The target is LptC from Gemmatimonadota, the periplasmic protein of the ABC transporter that exports lipopolysaccharide. The binder is a 67-residue minibinder.

Target sequence: MKRLALVLLLAACSQTTAPNRTAVFEANADQVTIGMRMKMTEEGTTKADLHADTAVTPPGSSRTNLTGVRLVFSTPSGKDGKLTSKKGEYDPTSQVMVARGGVVLIVPGEAGKGTRTITSEELHWDQRGDRVWSEKKTTMVEEGRTLHTQGFTSDTRFQNISGKSASTGSVQVGDGGIRF

Starting design: GERYYVIEYYYRSSSKPTVIKIEVGDNLLKVEVDPGFDYKIEDGFLTLELPPLEEVDIRVYFRKESN

This is the structural model for those sequences.
């Protein structure tokens, strides 16, 4: 009896080690990491792979603020797209991400040939709404063609990319944009 | 059939403990945590305190609705 009780106590102590690990979250512990990765896999296929240098989710918020954003994602071509930015914001409830600061989006070109590069200071990605867009100045480059616009819109598969402009340097005006 | 998707989270803490909070919702099938740090699931959230200078892989499996 006493030997069994002693053994159980030792096992319980070694198994439920830290009240600090199971029962206690520090009241002032940050929701900040110095490295973050989020990888989505569906039926063995990676759909998206997000890295950030830091991630902060403030208390009482569902939004996460990111620094050093690097996203790799699947496209229908079978080749990956990439997005990088200095900062980002992600809301898991709405599934809307905002990238800010030196945003570079690289996607496969038509039929998977070459690449298309889209740069801006801000980019919104709404997966649920199947829309990627910016209202900031945008530069789009594909195979030596460069287009400067006052924003762009696209689907999340980048099959329908169009630029928006009201400036004299653009080939299009109005809401429809120019097909890139 | 029951289809699923996986979100794999990787976190690395600084010299301070870090509380990780992940929305898991109602479609949660299972969770795998490596190393095996303790965690709790309450009110649709997974919560884990990562000790200082540690890293953790968290795999969250979700039911995917057919159609």
């Amino acid at each position: 009896m006493k030997r069994l009780a002693l053994v159980l106590l030792l096992a319980a102590c070694s198994q439920t080690t830290a009240p600090n690990r199971t029962a206690v979250f520090e009241a002032n512990a940050d929701q900040v990491t110095i490295g973050m990765r989020m990888k989505m896999t569906e039926e063995g296929t990676t759909k998206a792979d997000l890295h950030a240098d830091t991630a902060v989710t403030p208390p009482g918020s569902s939004r996460t603020n990111l620094t050093g954003v690097r996203l790799v994602f699947s496209t229908p071509s079978g080749k990956d797209g990439k997005l990088t930015s200095k900062k980002g914001e992600y809301d898991p409830t709405s599934q809307v991400m905002v990238a800010r600061g030196g945003v570079v989006l690289i996607v496969p070109g038509e039929a998977g040939k070459g690449t298309r590069t889209i740069t801006s200071e801000e980019l919104h990605w709404d997966q649920r709404g199947d829309r990627v867009w910016s209202e900031k100045k945008t530069t789009m480059v594909e195979e030596g063609r460069t287009l400067h616009t006052q924003g762009f819109t696209s689907d999340t598969r980048f099959q329908n990319i169009s630029g928006k402009s009201a400036s004299t340097g653009s080939v299009q005006v109005g809401d429809g944009g120019i097909r890139f | 059939g029951e289809r699923y998707y996986v979100i794999e989270y990787y976190y690395r803490s600084s010299s301070k403990p870090t509380v990780i909070k992940i929305e898991v919702g109602d479609n949660l099938l299972k969770v795998e945590v490596d190393p095996g740090f303790d965690y709790k699931i309450e009110d649709g959230f997974l919560t884990l305190e990562l000790p200082p200078l540690e890293e953790v892989d968290i795999r969250v499996y979700f039911r995917k609705e057919s159609n």

The site centers on a strand of the target running from Val32 to Glu42, with nearby loop residues including Phe25, Asp30 and Pro92. The binder's first strand pairs with it through backbone hydrogen bonds, laying Tyr5, Ile7, Tyr9 and Tyr11 against the target's Met40, Met38, Met36 and Thr33. All structures and outcomes here are computed, and none comes from an experiment. Each step mutates the binder and is compared with the working design, the best one so far.

The first step is E23P, in the binder's second strand, where Glu23 only grazes the target's Pro92 and Thr93. The mutant is a better predicted binder and becomes the working design. Pro23 rests against Pro92, while the pose shifts and the binder's Thr18 leaves Gln31. A compact nonpolar ring probably suits the target's proline better than a flexible, charged side chain does.

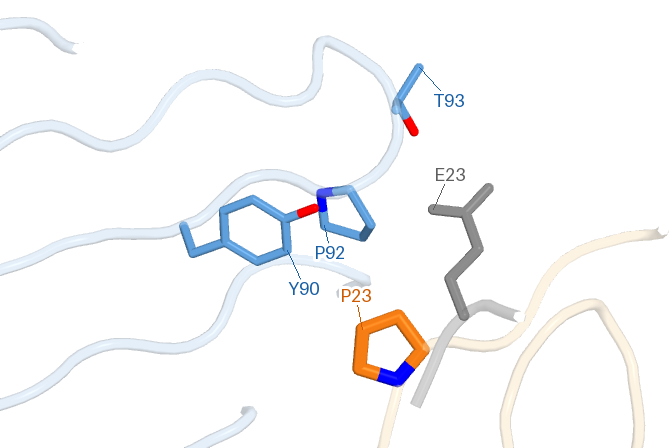
E23P near the target's Tyr90, Pro92 and Thr93, with the old side chain in gray, the new one in orange and target residues in blue. The close-ups each come from a single predicted structure, whose polar contacts are dashed; the description keeps to bonds found in a majority of the models.

Next is V6L, in the first strand, where Val6 makes a backbone hydrogen bond with the target's Thr41. The modelled interaction is about the same, and valine stays. Leucine keeps the bond and adds nothing, as fits a position that engages the target through its main chain.

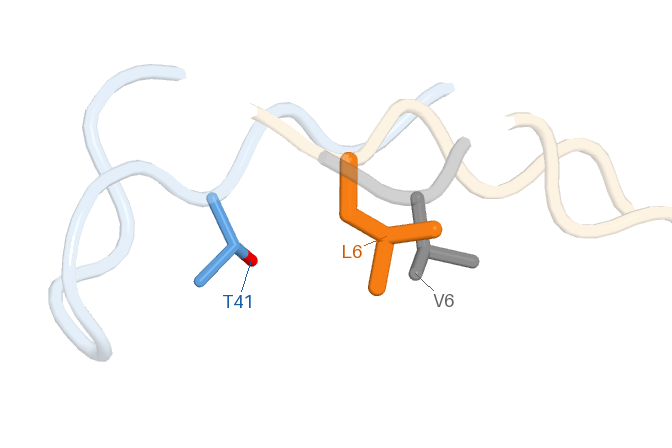
V6L beside the target's Thr41.

Y11W enlarges a first-strand residue that lies against the target's Thr33 and Met36. This gives a poorer predicted binder and is dropped. Trp11 touches the same residues, but the pose moves. In the binder's second strand, Thr18 loses Thr33, and Val19 trades its backbone bond with Asp30 for contact with Gln31. The larger ring may be accommodated at the expense of that strand.

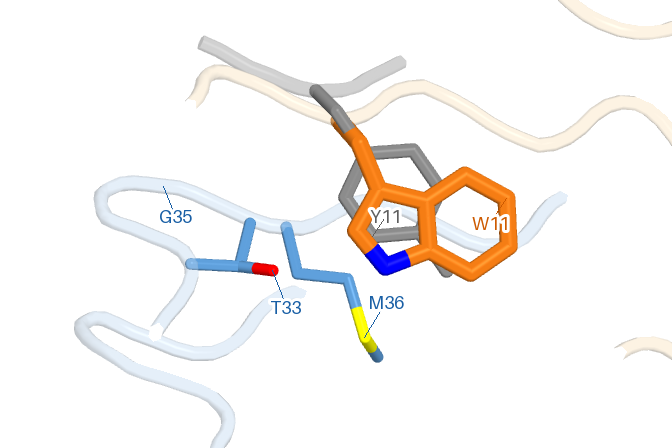
Y11W with the target's Thr33, Gly35 and Met36.

P17E changes a loop proline that shares a backbone hydrogen bond with the target's Asp30. The modelled interaction gets weaker, so proline remains. Glu17 finds no steady partner, and in the shifted pose the binder's Lys40 and Glu49 come off Phe25. A negative charge may be unwelcome near the target's Glu26 and Asp30.

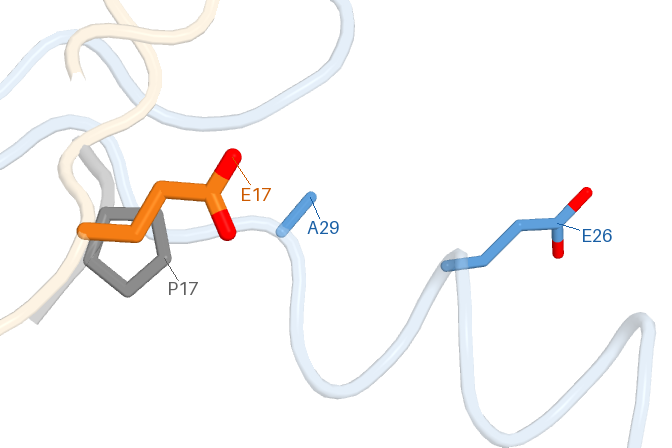
P17E near the target's Glu26 and Ala29.

V19L alters the second-strand residue whose backbone bonds to the target's Asp30. Predicted binding is essentially unchanged, and the working design stands. Leucine preserves the bond, and its extra carbon finds no new contact.

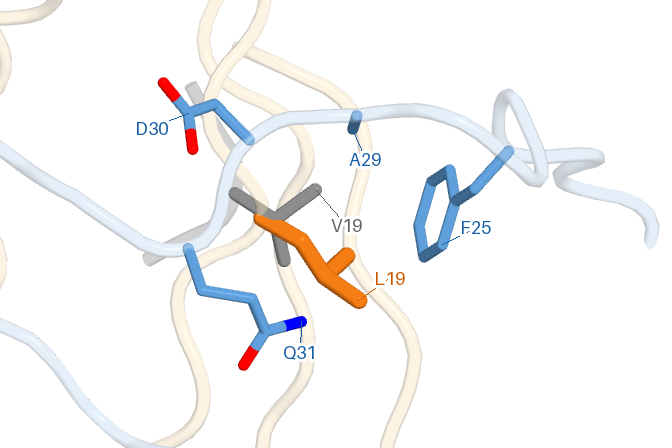
V19L among the target's Phe25, Ala29, Asp30 and Gln31.

V19I replaces the same valine, with its bond to Asp30, by another β-branched residue. The result is a comparable predicted binder, which is not adopted. Ile19 keeps the bond and also reaches the target's Phe25, Ala29 and Gln31. Added contact evidently need not bring a gain, and all three aliphatic residues seem to serve here.

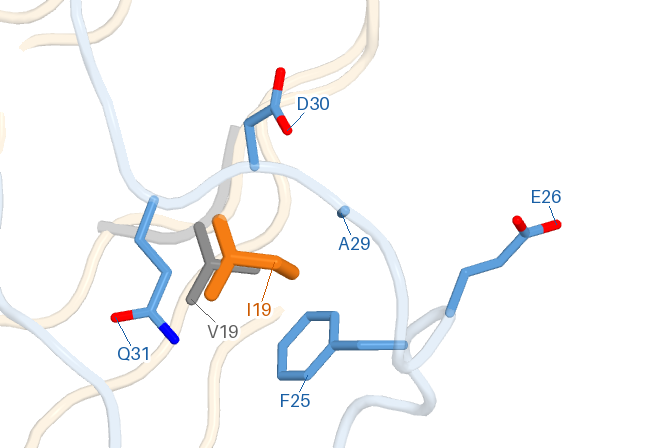
V19I with the target's Phe25, Glu26, Ala29, Asp30 and Gln31.

E8K reverses a charge in the first strand, where Glu8 pairs with the backbone of the target's Lys39. The mutant is a poorer predicted binder and is discarded. Its placement on the target is too uncertain for contacts to be read. Repulsion from Lys39 and nearby Arg37 is a plausible cause, although Glu8 itself shows no salt bridge.

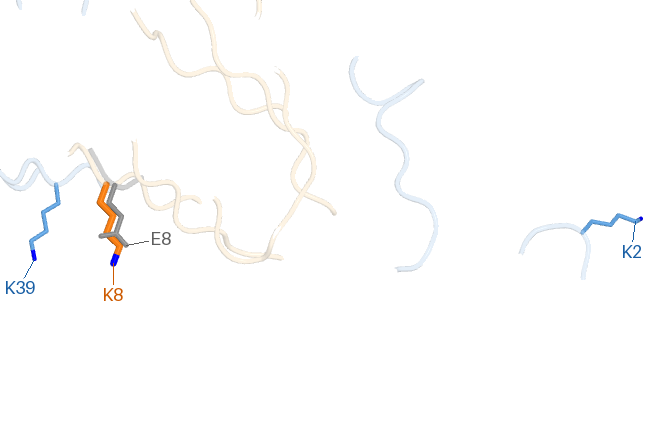
E8K with the target's Lys2 and Lys39.

Y10W acts two residues along, where Tyr10 holds a backbone hydrogen bond with the target's Arg37. The modelled interaction gets stronger, and Trp10 joins Pro23 in the working design. The bond survives, and the indole now lies against Gly35 and Arg37. Glycine leaves room for a broad ring and arginine often stacks well on one, which may explain the gain.

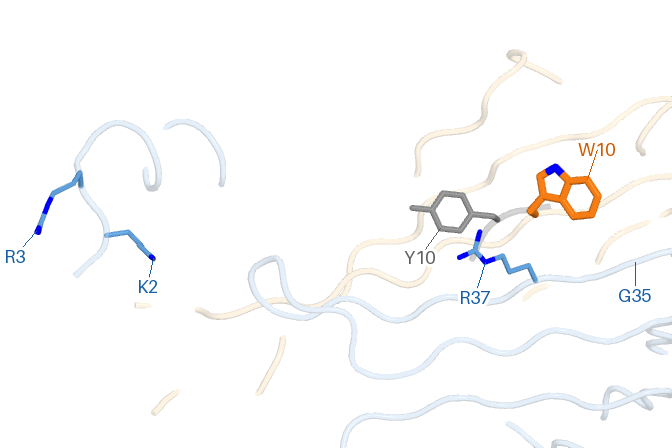
Y10W with the target's Gly35, Arg37, Lys2 and Arg3.

Y11W now follows in the Trp10 background, with Tyr11 still against the target's Thr33 and Met36. Predicted binding is far weaker, and tyrosine is retained. Trp11 keeps only Met36 as the pose shifts. The binder's Val19 again loses its bond to Asp30, while its Tyr39 leaves Pro19 and its Lys40 leaves Phe25. The repeated pattern suggests that tryptophan is too bulky for this spot.

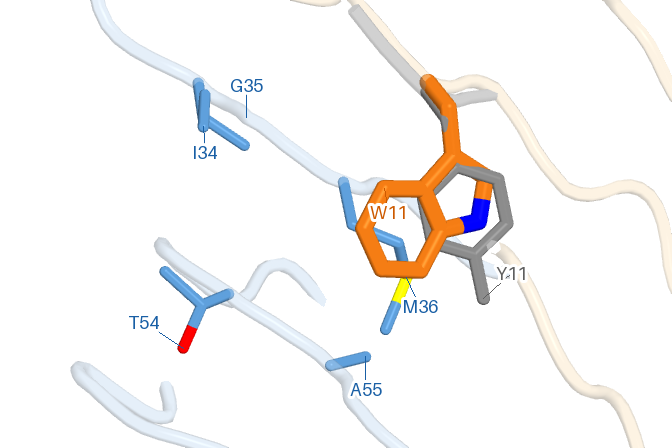
Y11W near the target's Ile34, Gly35 and Met36, with the old binder superimposed on the new pose.

K21R swaps one positive residue for another in the second strand, where Lys21 leans on the target's Thr57. The modelled interaction holds level, so lysine stays. Arg21 extends to Pro59 as well. Elsewhere the binder's Trp10 picks up Lys39 and its Ser14 bonds to Asp30, with no evident benefit.

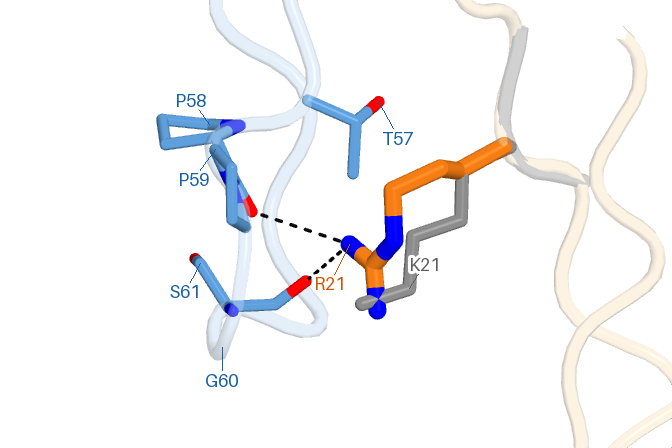
K21R along the target's Thr57 to Ser61.

K21Q removes the charge from that lysine beside Thr57. It makes neither a better nor a poorer predicted binder and is set aside. Gln21 keeps the contact and adds a hydrogen bond from its backbone to Thr57. The binder's Ile20, Pro23 and Phe45 also gain contacts, with Thr33, Ser62 and Gly60 respectively. Positive charge appears dispensable here.

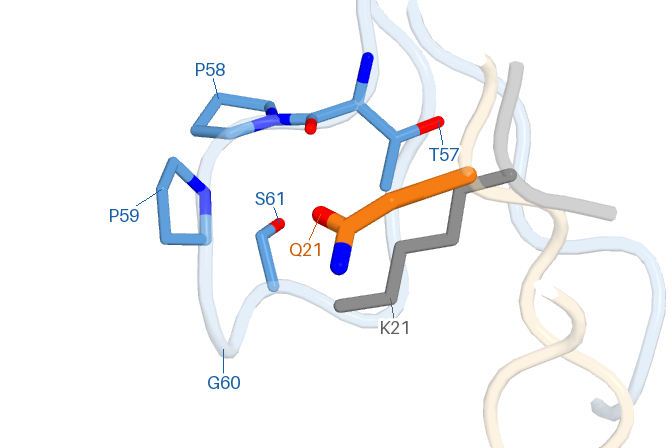
K21Q along the target's Thr57 to Ser61.

P17S puts a small, neutral residue in place of the loop proline bonded to the target's Asp30. Predicted binding hardly moves, and proline is kept. Ser17 has no lasting target contact, while the binder's Trp10 gains Lys39. Since serine and glutamate both give up the Asp30 bond, the earlier setback more likely reflects glutamate's charge or length than the loss of proline.

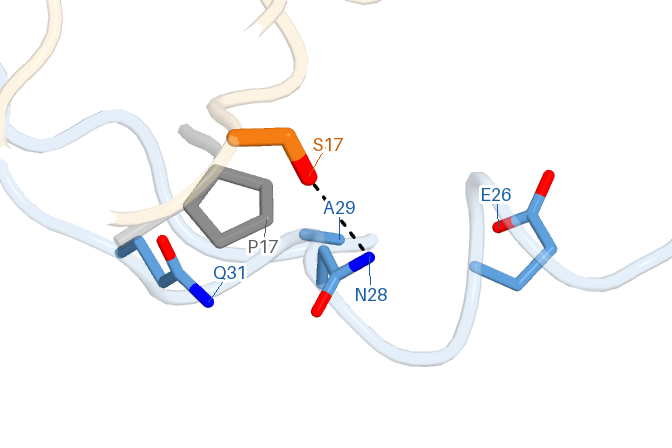
P17S near the target's Glu26, Asn28, Ala29 and Gln31.

P52A changes a loop residue that has no persistent contact with the target. The mutant is a better predicted binder, and Ala52 is carried forward. Alanine makes no steady contact either. The pose shifts, the binder's Phe45 leaves Ser62, and its Glu49 loses a hydrogen bond to the backbone of Glu26. These contacts do not explain the gain, which may arise indirectly from a freer loop.

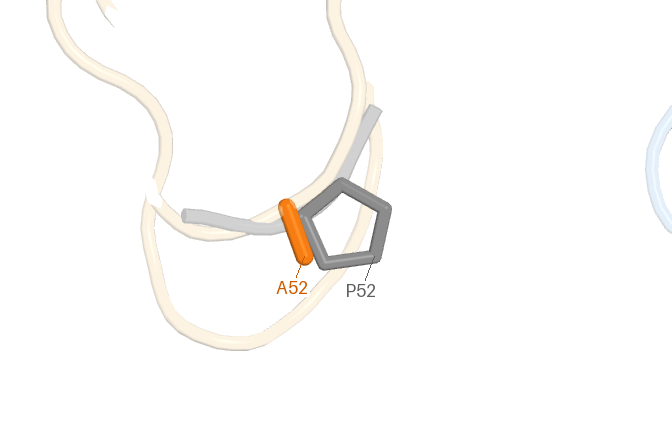
P52A, with no target residue near enough to be drawn.

Y9H shrinks the first-strand ring that rests on the target's Met38. The modelled interaction strengthens, and His9 enters the working design. Histidine still lies against Met38, in a shifted pose. A smaller ring may let the paired strands settle more comfortably, though no new contact confirms this.

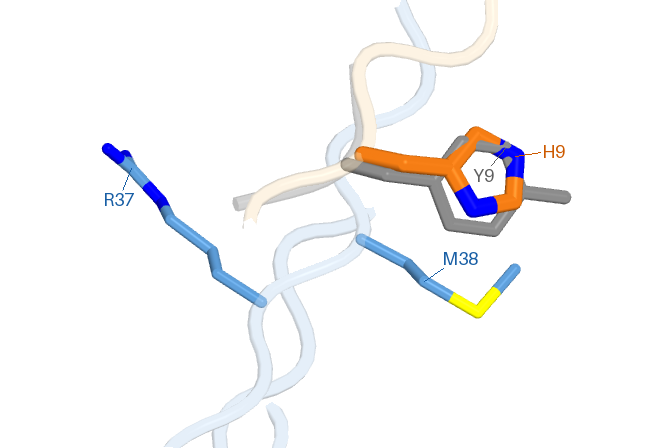
Y9H with the target's Arg37 and Met38.

P23E restores the original glutamate where Pro23 sits against the target's Pro92. This makes a far poorer predicted binder, so proline stays. Glu23 also touches Pro92, but the pose changes, and Phe25 meets the binder's Lys40 and Thr47 while losing Val19. Proline is thus favored in both backgrounds. Its rigidity or lack of charge probably matters more than simply reaching Pro92.

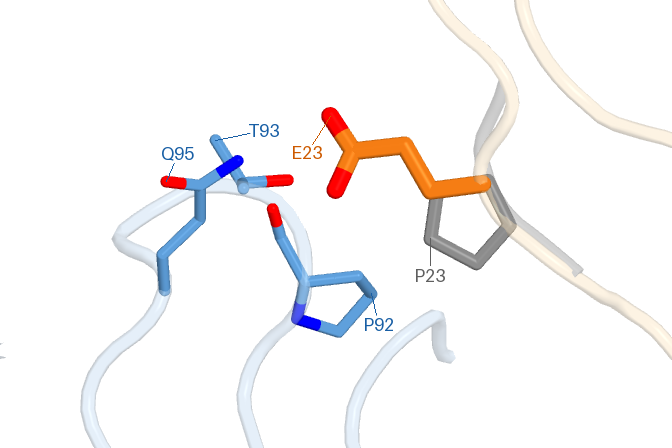
P23E near the target's Pro92, Thr93 and Gln95, with the old binder superimposed on the new pose.

T18I replaces a second-strand threonine whose side chain hydrogen-bonds to the backbone of the target's Asp30 and Val32. The modelled interaction gets much weaker, and the mutation is dropped. Ile18 lies against Gln31 and Val32 but has no hydroxyl to offer. Covering polar backbone groups without bonding to them is the likely cost.

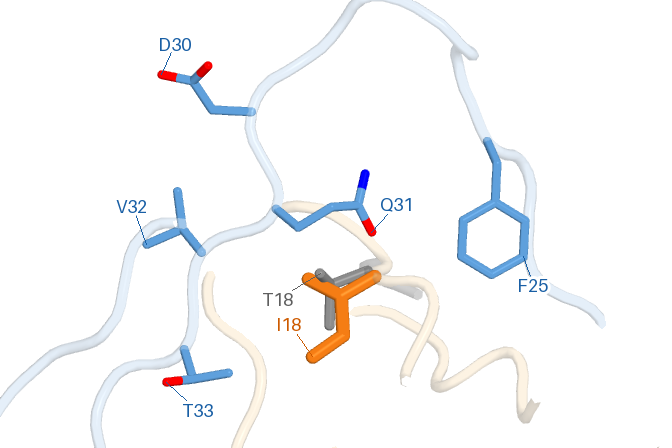
T18I with the target's Phe25 and Asp30 to Thr33.

E49D shortens an acidic side chain in the fifth strand that rests on the target's Phe25. Predicted binding stays much as it was, and glutamate remains. The pose shifts and Asp49 has no steady target contact, suggesting that this touch on Phe25 contributes little.

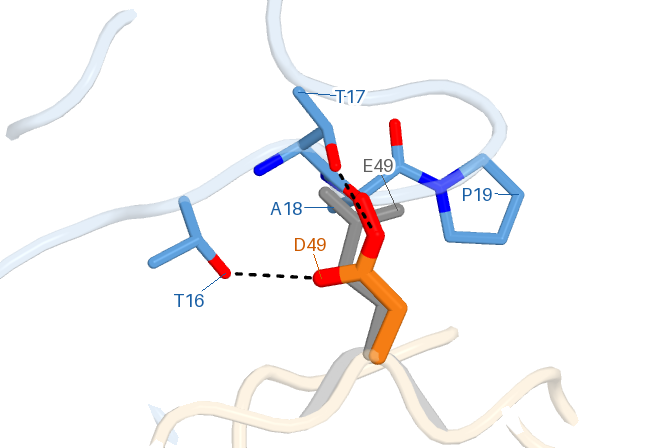
E49D near the target's Thr16 to Pro19, with the old binder superimposed on the new pose.

The best design overall carries Y9H/Y10W/E23P/P52A. It is a far better predicted binder than the starting design, and its interface is modelled with confidence.

Final design: GERYYVIEHWYRSSSKPTVIKIPVGDNLLKVEVDPGFDYKIEDGFLTLELPALEEVDIRVYFRKESN

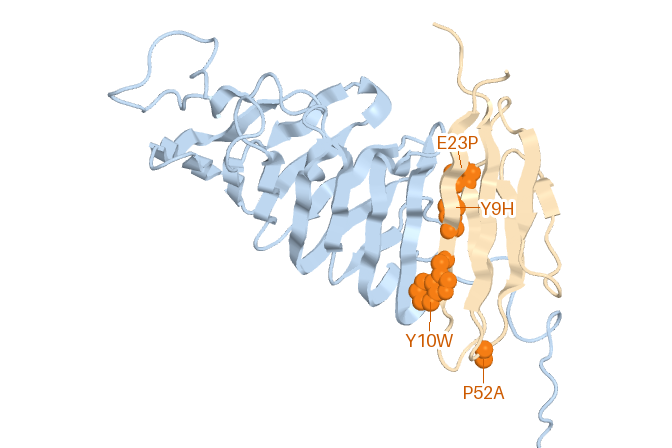
The whole final complex, with the target in pale blue, the binder in pale orange and the side chains that differ from the start as orange spheres.

For this target, the predictions favor an edge strand in which binder residues 6, 8, 10 and 12 pair with the backbone of Thr41, Lys39, Arg37 and Gly35/Ile34. Along it, ring size needs matching to each spot: histidine at 9 against Met38, tryptophan at 10 over Gly35 and Arg37, and tyrosine at 11 against Thr33 and Met36. The binder's Tyr5 and Ile7 cover Met40 and its Lys64 forms a salt bridge with Glu42, though none of these is tested by mutation.

Beyond that strand, the models favor threonine's hydroxyl at 18 for the backbone of Asp30 and Val32, proline at 23 against Pro92, and alanine over proline at 52, away from the interface. Positions 6, 19, 21 and 49 tolerate the conservative changes tried, and 17 accepts serine. The predictions argue against lysine at 8, tryptophan at 11, glutamate at 17 or 23, and isoleucine at 18.